User: Which surface of LolB, the outer-membrane lipoprotein from Aquitalea, does this 93-residue minibinder cover? These are the two sequences.
Target, possibly one domain of the protein: MKQRLALMWLAGSLLLTGCATETVFRPAASASSTARDQAFNVSGRISVNMDGKGSVGQFDWAHQPDADQLSVNSPLGTTVARLQRNPAGVSLQADGKTWQATDVESLTQDVLGWTLPLGNLVWWIRGLPAPDAPYQFAADGSLAQQGWTIRFVSDADVPSLYPKRVDMQRDRLTVRLLPQNWH
Starting binder: MDEDDEEELEEAVEQHMDNLEDYIEEFDEKMRSFDTVEDLTRLFNRTLSNLPEFIEMLMMDEEDRDIFDRVYEKALERLTSRFEEFLEEAEER

Predicted starting complex, target first:
Amino acid sequence: MKQRLALMWLAGSLLLTGCATETVFRPAASASSTARDQAFNVSGRISVNMDGKGSVGQFDWAHQPDADQLSVNSPLGTTVARLQRNPAGVSLQADGKTWQATDVESLTQDVLGWTLPLGNLVWWIRGLPAPDAPYQFAADGSLAQQGWTIRFVSDADVPSLYPKRVDMQRDRLTVRLLPQNWH
Amino acid sequence: MDEDDEEELEEAVEQHMDNLEDYIEEFDEKMRSFDTVEDLTRLFNRTLSNLPEFIEMLMMDEEDRDIFDRVYEKALERLTSRFEEFLEEAEER
């Protein structure tokens, strides 16, 4: 009885559910045509994999056109890094040290070992291409822009204005963001 | 499944467990900062509720469900074992 039900369930799973829970995220057509650099606050989960070495954490990001506050925490809440951008410059706190610069890209490359494309991420986190650089969408829905490949994922069962997951890849680096709380 | 396939499976599981070591160590360190059953249990429940998603995020591009299930079971066993040790110490205080 149980063995026959299990076999029927496995066959039904192939027909009904198994691999259908994720889909390519597409922004609403009106969102794409009216997109602008708007303020937002978002928090969620992040993973970084460099050459097979992976780490996971949590992020909090407050964005305005002229300012950013971005924190990355360990899974249980210990602050790992904090980045602030404003008209006066950029600061990064990590490992008990503080670095300052005028440019996020060079600062993050020097301190973290990889470049955080913060200006592009403002758009990518919302499922949009950045407006100031050439881009291409592949047939599978992935975005190629400025040397990154970005995948936008949604949960087919949960409608959302923004992606459930954003996967960013460049060379041997993969960054995965799960934006979970927008306000 | 032959010995080469089983060896490859074991290596994949061990690599993913290595990527979880920092998470398990942080859990252990956080547990040391609490001394009541209520606080220990709250942290443990929060850790467990997050575990499947963190394993999925760490196992980028891994499609083998057997590997995921083995990693999850090993991580759960280690976290549960550590939790039980802290509970026993708290009850003795």
């Amino acid at each position: 009885m149980k063995q026959r039900l299990a076999l029927m369930w496995l066959a039904g799973s192939l027909l009904l559910t198994g691999c259908a829970t994720e889909t390519v995220f597409r922004p609403a057509a009106s969102a794409s045509s009216t997109a602008r650099d708007q303020a937002f606050n978002v928090s969620g989960r992040i993973s970084v994999n460099m050459d097979g070495k992976g780490s996971v954490g949590q992020f909090d990001w407050a964005h305005q056109p002229d300012a950013d506050q971005l924190s990355v925490n360990s899974p249980l809440g210990t602050t790992v890094a904090r980045l602030q951008r404003n008209p006066a410059g950029v600061s990064l706190q990590a490992d008990g040290k503080t670095w300052q610069a005028t440019d996020v890209e060079s600062l993050t490359q020097d301190v973290l070992g990889w470049t955080l494309p913060l200006g592009n991420l403002v758009w990518w986190i919302r499922g949009l291409p950045a407006p100031d650089a050439p881009y291409q969408f592949a047939a599978d829905g992935s975005l190629a822009q400025q040397g990154w490949t970005i995948r936008f994922v949604s949960d087919a069962d949960v409608p959302s204005l923004y992606p459930k997951r954003v996967d960013m890849q460049r060379d041997r680096l993969t960054v995965r963001l799960l934006p979970q709380n927008w306000h | 499944m032959d010995e080469d396939d089983e060896e490859e499976l074991e290596e994949a599981v061990e690599q993913h467990m290595d990527n979880l070591e920092d998470y398990i160590e942080e859990f252990d360190e956080k547990m040391r900062s609490f001394d009541t059953v209520e606080d220990l249990t709250r942290l443990f429940n929060r850790t467990l509720s997050n575990l499947p998603e963190f394993i999925e995020m760490l196992m980028m591009d891994e499609e083998d469900r057997d590997i995921f299930d083995r990693v999850y079971e090993k991580a759960l066993e280690r976290l549960t074992s550590r939790f039980e040790e802290f509970l026993e110490e708290a009850e003795e205080r």

Advisor: It covers a patch of strands and the loop beside them. The strands present Arg45, Ile46, Ser47, Gly54, Val56, Arg176, Leu178 and Gln180; the loop presents Pro75, Leu76 and Thr78. The patch is therefore greasy in places, with positive charge close by. The binder's helix 1 meets the loop through Tyr23, Glu26 and Lys30, while helix 2 lies over the strands through Asn50, Glu53, Phe54 and Met57. Every structure and every binding effect discussed here comes from a structure prediction model, not from a laboratory test.

User: Take lysine in place of Asn50 and tyrosine in place of Met57, both on helix 2. Asn50 hydrogen-bonds to the target's Arg45. Met57 covers Arg45, Ile46, Ser47, Arg176 and Leu178, and its backbone bonds to Ser47. Would this variant hurt the binder's grip?

Advisor: Yes, the model expects much weaker binding, so the template stays as it is. No reliable pose comes with the variant, so its new contacts can't be read. Charge may be part of the reason: Lys50 would sit near the target's positive Arg45.

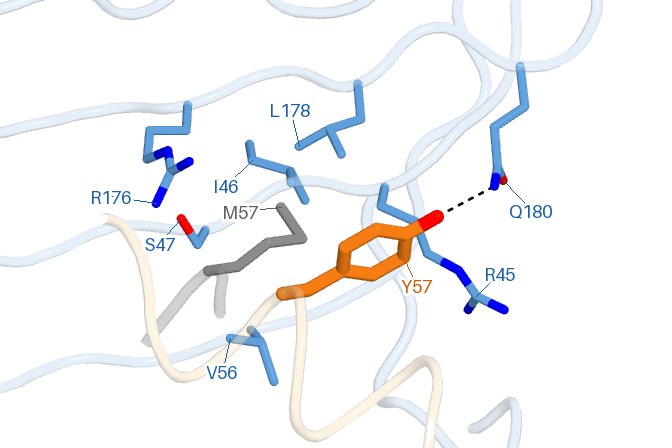
Tyrosine in place of Met57, near the target's Arg45, Ile46, Ser47, Val56, Arg176, Leu178 and Gln180; old side chain gray, new one orange, target residues blue. In every panel, a dashed line is a polar contact in that particular model; a bond that most other predictions lack is treated as absent in the text.

User: How does arginine in place of Phe27, together with isoleucine in place of Phe54, change affinity? Phe27, on helix 1, only grazes the target's Leu76. Phe54, on helix 2, lies against Arg45, Val56 and Pro75.

Advisor: It probably lowers it, so neither mutation is kept. The placement is again too uncertain to describe. Isoleucine is smaller than phenylalanine and not aromatic, so it may cover less of that patch, but the arginine could share the blame.

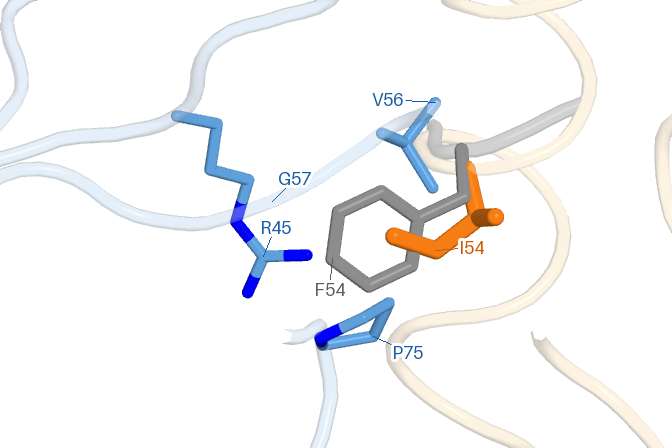
Isoleucine in place of Phe54, laid onto the earlier design's pose, with the target's Arg45, Val56, Gly57 and Pro75.

User: Next come isoleucine for Gln15, glutamine for Tyr23 and asparagine for Glu53. Gln15 barely reaches the target's Gly52. Tyr23 rests on Pro75 and Leu76. Glu53 forms a salt bridge with Arg45, hydrogen-bonds to Gln180 and touches Leu178. Is the variant expected to keep, gain or lose binding?

Advisor: It is likely to lose binding, and the template is unchanged. The model settles on no clear pose. One plausible cause is that asparagine has no charge to pair with the target's Arg45, though three mutations arrive at once and none can be singled out.

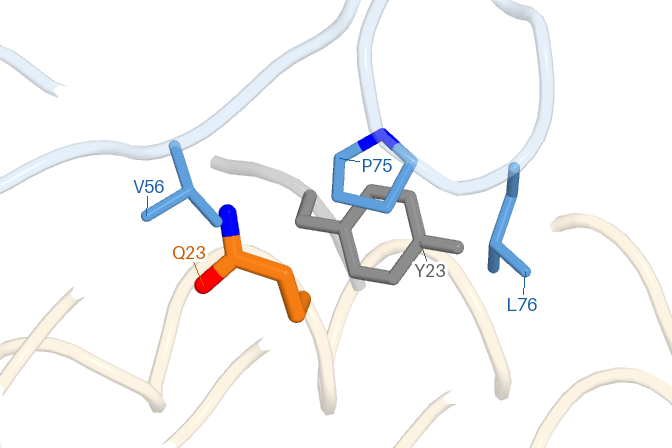
Glutamine in place of Tyr23, with the target's Val56, Pro75 and Leu76.

User: Now helix 1 alone: leucine in place of Tyr23 and proline in place of Glu26. Tyr23 still rests on the target's Pro75 and Leu76. Glu26 hydrogen-bonds to Ser74 and to the backbone of Leu76. In which direction does affinity shift?

Advisor: Downward, by the model's estimate, so both changes are dropped. The new contacts can't be read with confidence. Proline tends to break helices and cannot make glutamate's side-chain hydrogen bonds, which may explain much of the loss.

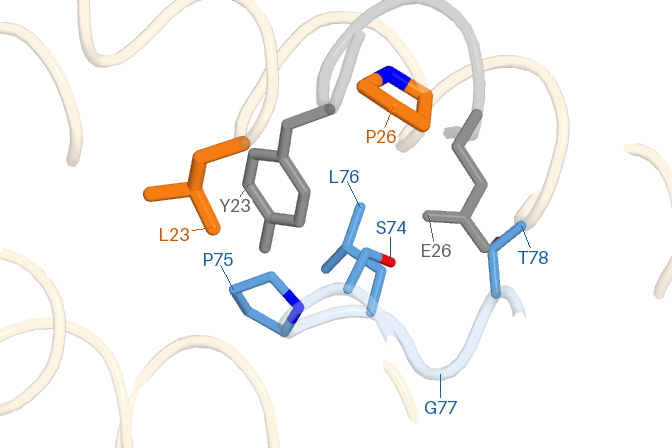
Proline in place of Glu26 and leucine in place of Tyr23, with the target's Ser74, Pro75, Leu76, Gly77 and Thr78.

User: Give me a call on leucine in place of Asn50 with asparagine in place of Asp64. Asn50 bonds to the target's Arg45; Asp64, in a loop, has no steady contact. Keep, cut, or indifferent?

Advisor: Keep; binding is predicted to improve, and both mutations join the template. Leu50 only skims Arg45, Pro75 and Leu76 of the target. Phe54 also gains Gly57, while Met60 lets go of Ser47. These modest contacts don't really explain the gain, and the two mutations can't be separated.

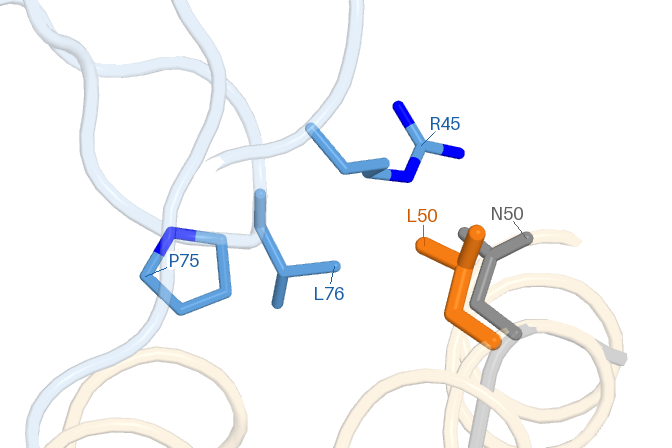
Leucine in place of Asn50, the old binder laid onto the new pose, with the target's Arg45, Pro75 and Leu76.

User: On that template, aspartate replaces both Asn19 and Glu26, and glycine replaces Met60. Asn19 bonds to the backbone of the target's Gly54. Glu26 bonds to Ser74 and the backbone of Leu76. Met60, in a loop, touches Asn49 and Thr174, and its backbone bonds to Arg176. Would this variant hurt the grip?

Advisor: No, it is predicted to improve it, and all three mutations carry forward. Asp19 keeps the Gly54 bond and adds a salt bridge to the target's Lys53, as does the neighbouring Asp18. Asp26 repeats glutamate's contacts, and Gly60 keeps only the backbone bond. The added charge pairing may help, but the pose also shifts, so credit stays shared.

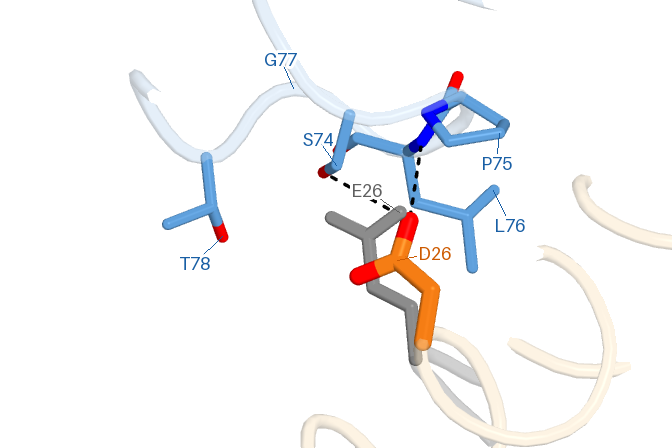
Aspartate in place of Glu26, with the target's Ser74, Pro75, Leu76, Gly77 and Thr78.

User: How does tyrosine in place of Glu56, plus asparagine in place of Asp69, change affinity? Glu56 is on helix 2 and Asp69 on helix 3, and neither has a steady target contact.

Advisor: It probably raises it, so the template takes up both. Tyr56 now hydrogen-bonds to the target's Glu22 and Arg165 and lies against Lys164 and Leu178. Asn69 still touches nothing. Tyrosine offers both an aromatic face and a polar hydroxyl, which likely suits this mixed spot. In exchange, Leu58 loses Ser55 and Asp61 loses its salt bridge with Arg176.

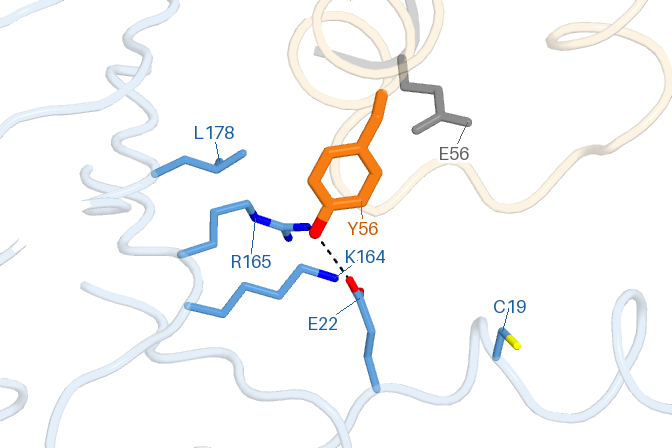
Tyrosine in place of Glu56, with the target's Cys19, Glu22, Lys164, Arg165 and Leu178.

User: Consider asparagine for Asp19, glutamate for Asp26 and valine for Phe54. Asp19 bonds to the backbone of the target's Gly54, and Asp26 to Ser74 and the backbone of Leu76. Phe54 covers Arg45, Val56, Gly57 and Pro75. Does the variant keep, gain or lose binding?

Advisor: It is likely to lose binding, so the template holds. Asn19 and Glu26 still make their hydrogen bonds, but Val54 reaches only the target's Val56. The smaller side chain is a reasonable suspect, though the pose shifts and the mutations came together.

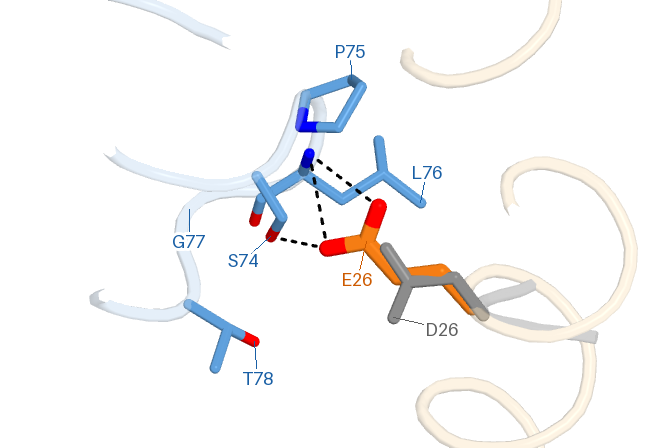
Glutamate in place of Asp26, the old binder laid onto the new pose, with the target's Ser74, Pro75, Leu76, Gly77 and Thr78.

User: Predict the direction for methionine in place of Asp26 with asparagine in place of Phe54. The aspartate bonds to the target's Ser74 and the Leu76 backbone; the phenylalanine covers Arg45, Val56, Gly57 and Pro75.

Advisor: Sharply downward, on the model's reckoning, and the template is untouched. No dependable pose emerges. The likely trouble is a swap of characters: a greasy side chain where hydrogen bonds were made, and a small polar one where an aromatic ring lay.

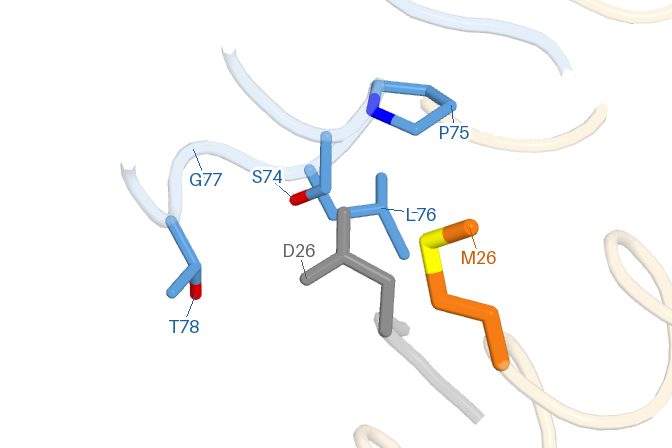
Methionine in place of Asp26, with the target's Ser74, Pro75, Leu76, Gly77 and Thr78.

User: Keep, cut, or indifferent: serine for Met1, proline for Asp22 and lysine for Glu84? Asp22, on helix 1, just grazes the target's Ser55. Met1, at the chain's start, and Glu84, on helix 3, touch nothing steadily.

Advisor: Cut; binding is predicted to be far worse. None of the three new residues has a steady target contact. Elsewhere, Asp26 loses Pro75 and Tyr56 loses Lys164, while Asp61 gains a salt bridge with Arg176. Proline within helix 1 is the likeliest culprit, since it can disturb the helix that carries several contacts.

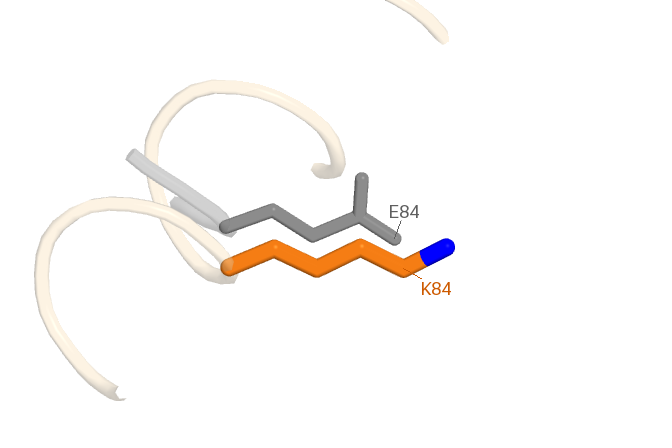
Lysine in place of Glu84, with no target residue close enough to be drawn.

User: Would serine in place of both Asp28 and Asp61 hurt the grip? Asp28, on helix 1, makes no steady contact. Asp61, in a loop, forms salt bridges with the target's Arg151 and Arg165, but also sits near the like-charged Asp167.

Advisor: Yes, binding is expected to weaken, so both aspartates stay. Ser61 only brushes Arg165. Uncharged serine cannot form the salt bridges, which probably matters more than relief from Asp167, though the change at Asp28 isn't tested separately here.

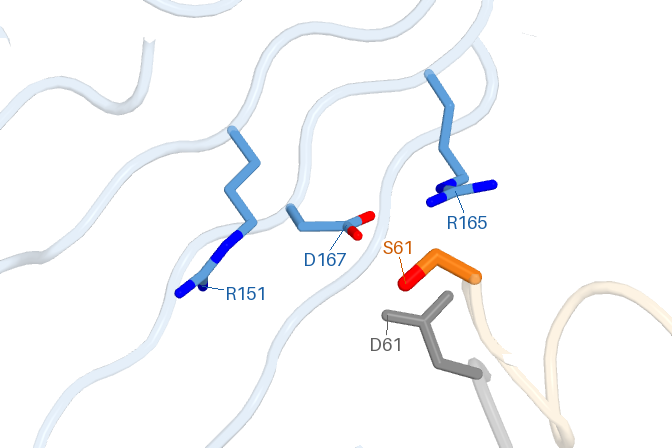
Serine in place of Asp61, with the target's Arg151, Arg165 and Asp167.

User: How do isoleucine for Gln15, glutamate for Asp26 and arginine for Ser81 change affinity? Gln15 bonds to the backbone of the target's Gly52, Asp26 to Ser74 and the Leu76 backbone. Ser81, on helix 3, is free of the target.

Advisor: They probably leave it about the same, so the template is kept. Ile15 loses its contact, Glu26 keeps both hydrogen bonds, and Arg81 touches nothing. Since aspartate and glutamate carry the same charge, an even result at position 26 is plausible.

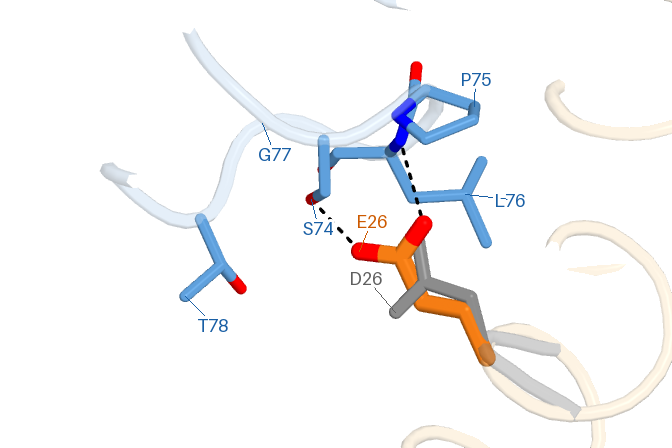
Glutamate in place of Asp26, the old binder laid onto the new pose, with the target's Ser74, Pro75, Leu76, Gly77 and Thr78.

User: Now phenylalanine for Glu63, in a loop, and serine for the binder's own Leu76, on helix 3. Neither old residue has a steady target contact. Is binding kept, gained or lost?

Advisor: Likely lost, so neither mutation enters the template. The new residues don't touch the target either. Arg46 drops its bond to the backbone of the target's Leu76, and Tyr56 loses Lys164. Those losses are small, and the contacts don't say what causes them.

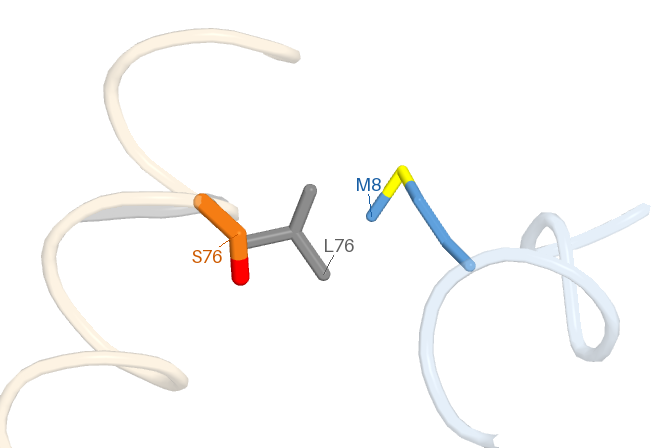
Serine in place of the binder's Leu76, the old binder laid onto the new pose, with the target's Met8.

User: Which way does affinity go with isoleucine for Gln15 and glutamate for Tyr56? Gln15 bonds to the Gly52 backbone; Tyr56 bonds to the target's Glu22 and Arg165 and packs against Lys164 and Leu178.

Advisor: Down, according to the prediction, so Tyr56 stays. Glu56 finds no steady contact, and Ile15 barely meets Gly52. The lost tyrosine contacts probably weigh most, because the same isoleucine sat in a variant predicted to bind about equally well. The pose shifts too, which leaves some doubt.

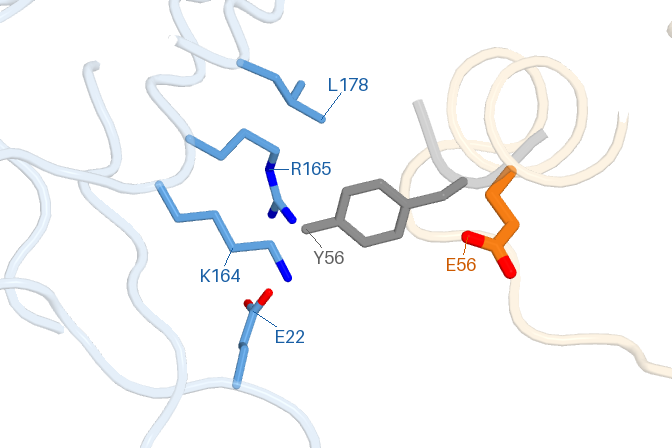
Glutamate in place of Tyr56, with the target's Glu22, Lys164, Arg165 and Leu178.

User: Your call on leucine in place of Phe34, in a loop, and isoleucine in place of Leu48, on helix 2? Neither original touches the target steadily.

Advisor: Indifferent; predicted binding is about flat, and the template doesn't change. Neither replacement gains a contact. Both swaps keep a greasy side chain away from the interface, which fits the small effect.

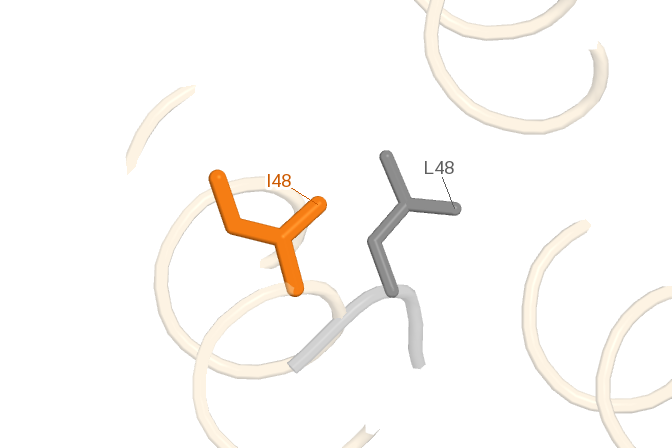
Isoleucine in place of Leu48, with no target residue close enough to be drawn.

User: Would serine for Asp28 and phenylalanine for Glu63 hurt binding? Both old residues are clear of the target.

Advisor: Yes, the model predicts weaker binding, and the template stands. The new residues make no contact, while Arg46 loses the backbone of the target's Leu76 and Tyr56 loses Lys164. The contacts offer no clear reason; an exposed greasy Phe63 is one possibility.

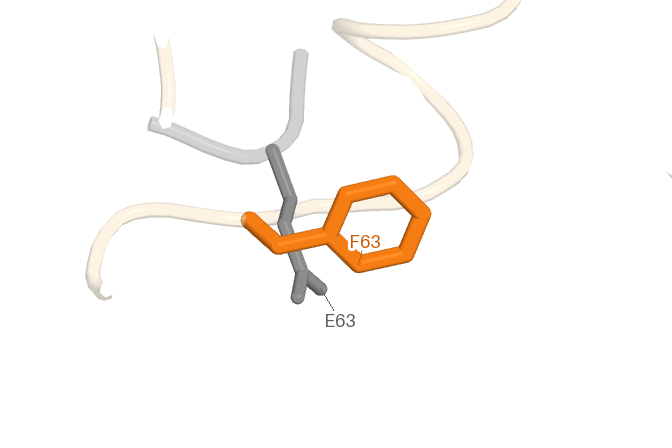
Phenylalanine in place of Glu63, with no target residue close enough to be drawn.

User: How does affinity respond to aspartate for Glu53 and leucine for Phe54? Glu53 has its salt bridge with the target's Arg45, its bond to Gln180 and its contact with Leu178. Phe54 covers Arg45, Val56, Gly57 and Pro75.

Advisor: It probably falls, so both originals remain. Asp53 still touches Arg45 but loses the salt bridge, Gln180 and Leu178; Leu54 keeps only Val56 and Pro75. Both new side chains are smaller, which may explain the thinner contact, though the pose also moves.

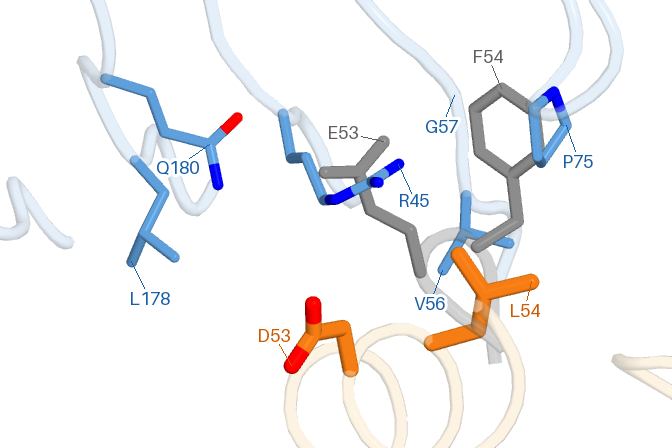
Leucine in place of Phe54 and aspartate in place of Glu53, with the target's Arg45, Val56, Gly57, Pro75, Leu178 and Gln180.

User: Then glutamate for Asp22, lysine for Glu53 and alanine for Tyr56. Asp22 grazes the target's Ser55, Glu53 pairs with Arg45, and Tyr56 holds Glu22, Lys164, Arg165 and Leu178. Keep, gain or lose?

Advisor: Lose, and heavily, by prediction; the template is unchanged. Glu22 still grazes Ser55, but Lys53 and Ala56 have no steady contact. Lysine would face like charge at Arg45, and alanine is too small to replace tyrosine. The two effects can't be told apart.

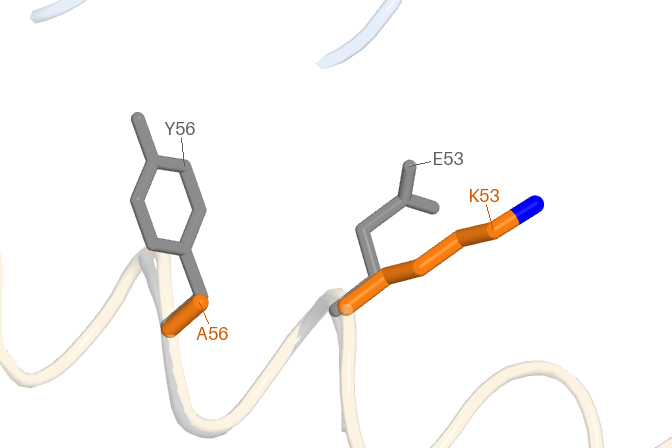
Alanine in place of Tyr56 and lysine in place of Glu53, the old binder laid onto the new pose, with no target residue close enough to be drawn.

User: Which design is the overall best?

Advisor: It is the template that has stood since tyrosine went in at position 56. It carries Asp19, Asp26, Leu50, Tyr56, Gly60, Asn64 and Asn69, and is predicted to bind far better than the starting design.
Final binder: MDEDDEEELEEAVEQHMDDLEDYIEDFDEKMRSFDTVEDLTRLFNRTLSLLPEFIYMLMGDEENRDIFNRVYEKALERLTSRFEEFLEEAEER

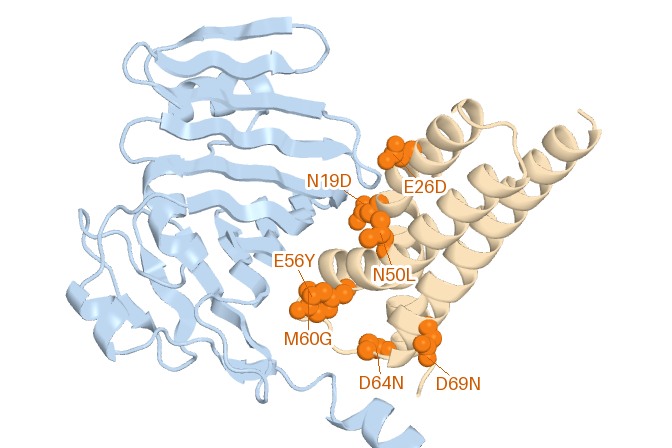
The whole final complex, target pale blue and binder pale orange, with the side chains that differ from the start as orange spheres.

User: So what does this target want from a binder?

Advisor: The predictions favor a greasy, aromatic core with acids around it. At position 54, phenylalanine spans Arg45, Val56, Gly57 and Pro75; isoleucine, valine, leucine and asparagine all appear only in weaker variants, though never alone. Position 23 seems to want its tyrosine against Pro75 and Leu76, with the same caveat. Position 56 favors tyrosine, beside Glu22 and Arg165.

Position 53 favors glutamate, which is long enough to pair with Arg45 and also reach Gln180. Position 26 needs an acid for Ser74 and the Leu76 backbone, and either aspartate or glutamate appears to serve. Aspartate at 61 suits Arg151 and Arg165, and at 19 it can bond to the Gly54 backbone, as asparagine also can. Met57 covers a wide area, but its only replacement came alongside another mutation.

What to avoid is proline within helix 1, and probably lysine facing Arg45. Phenylalanine at 63 also appears only in weaker variants, for reasons the contacts leave open. Positions 15, 34 and 48 look more forgiving.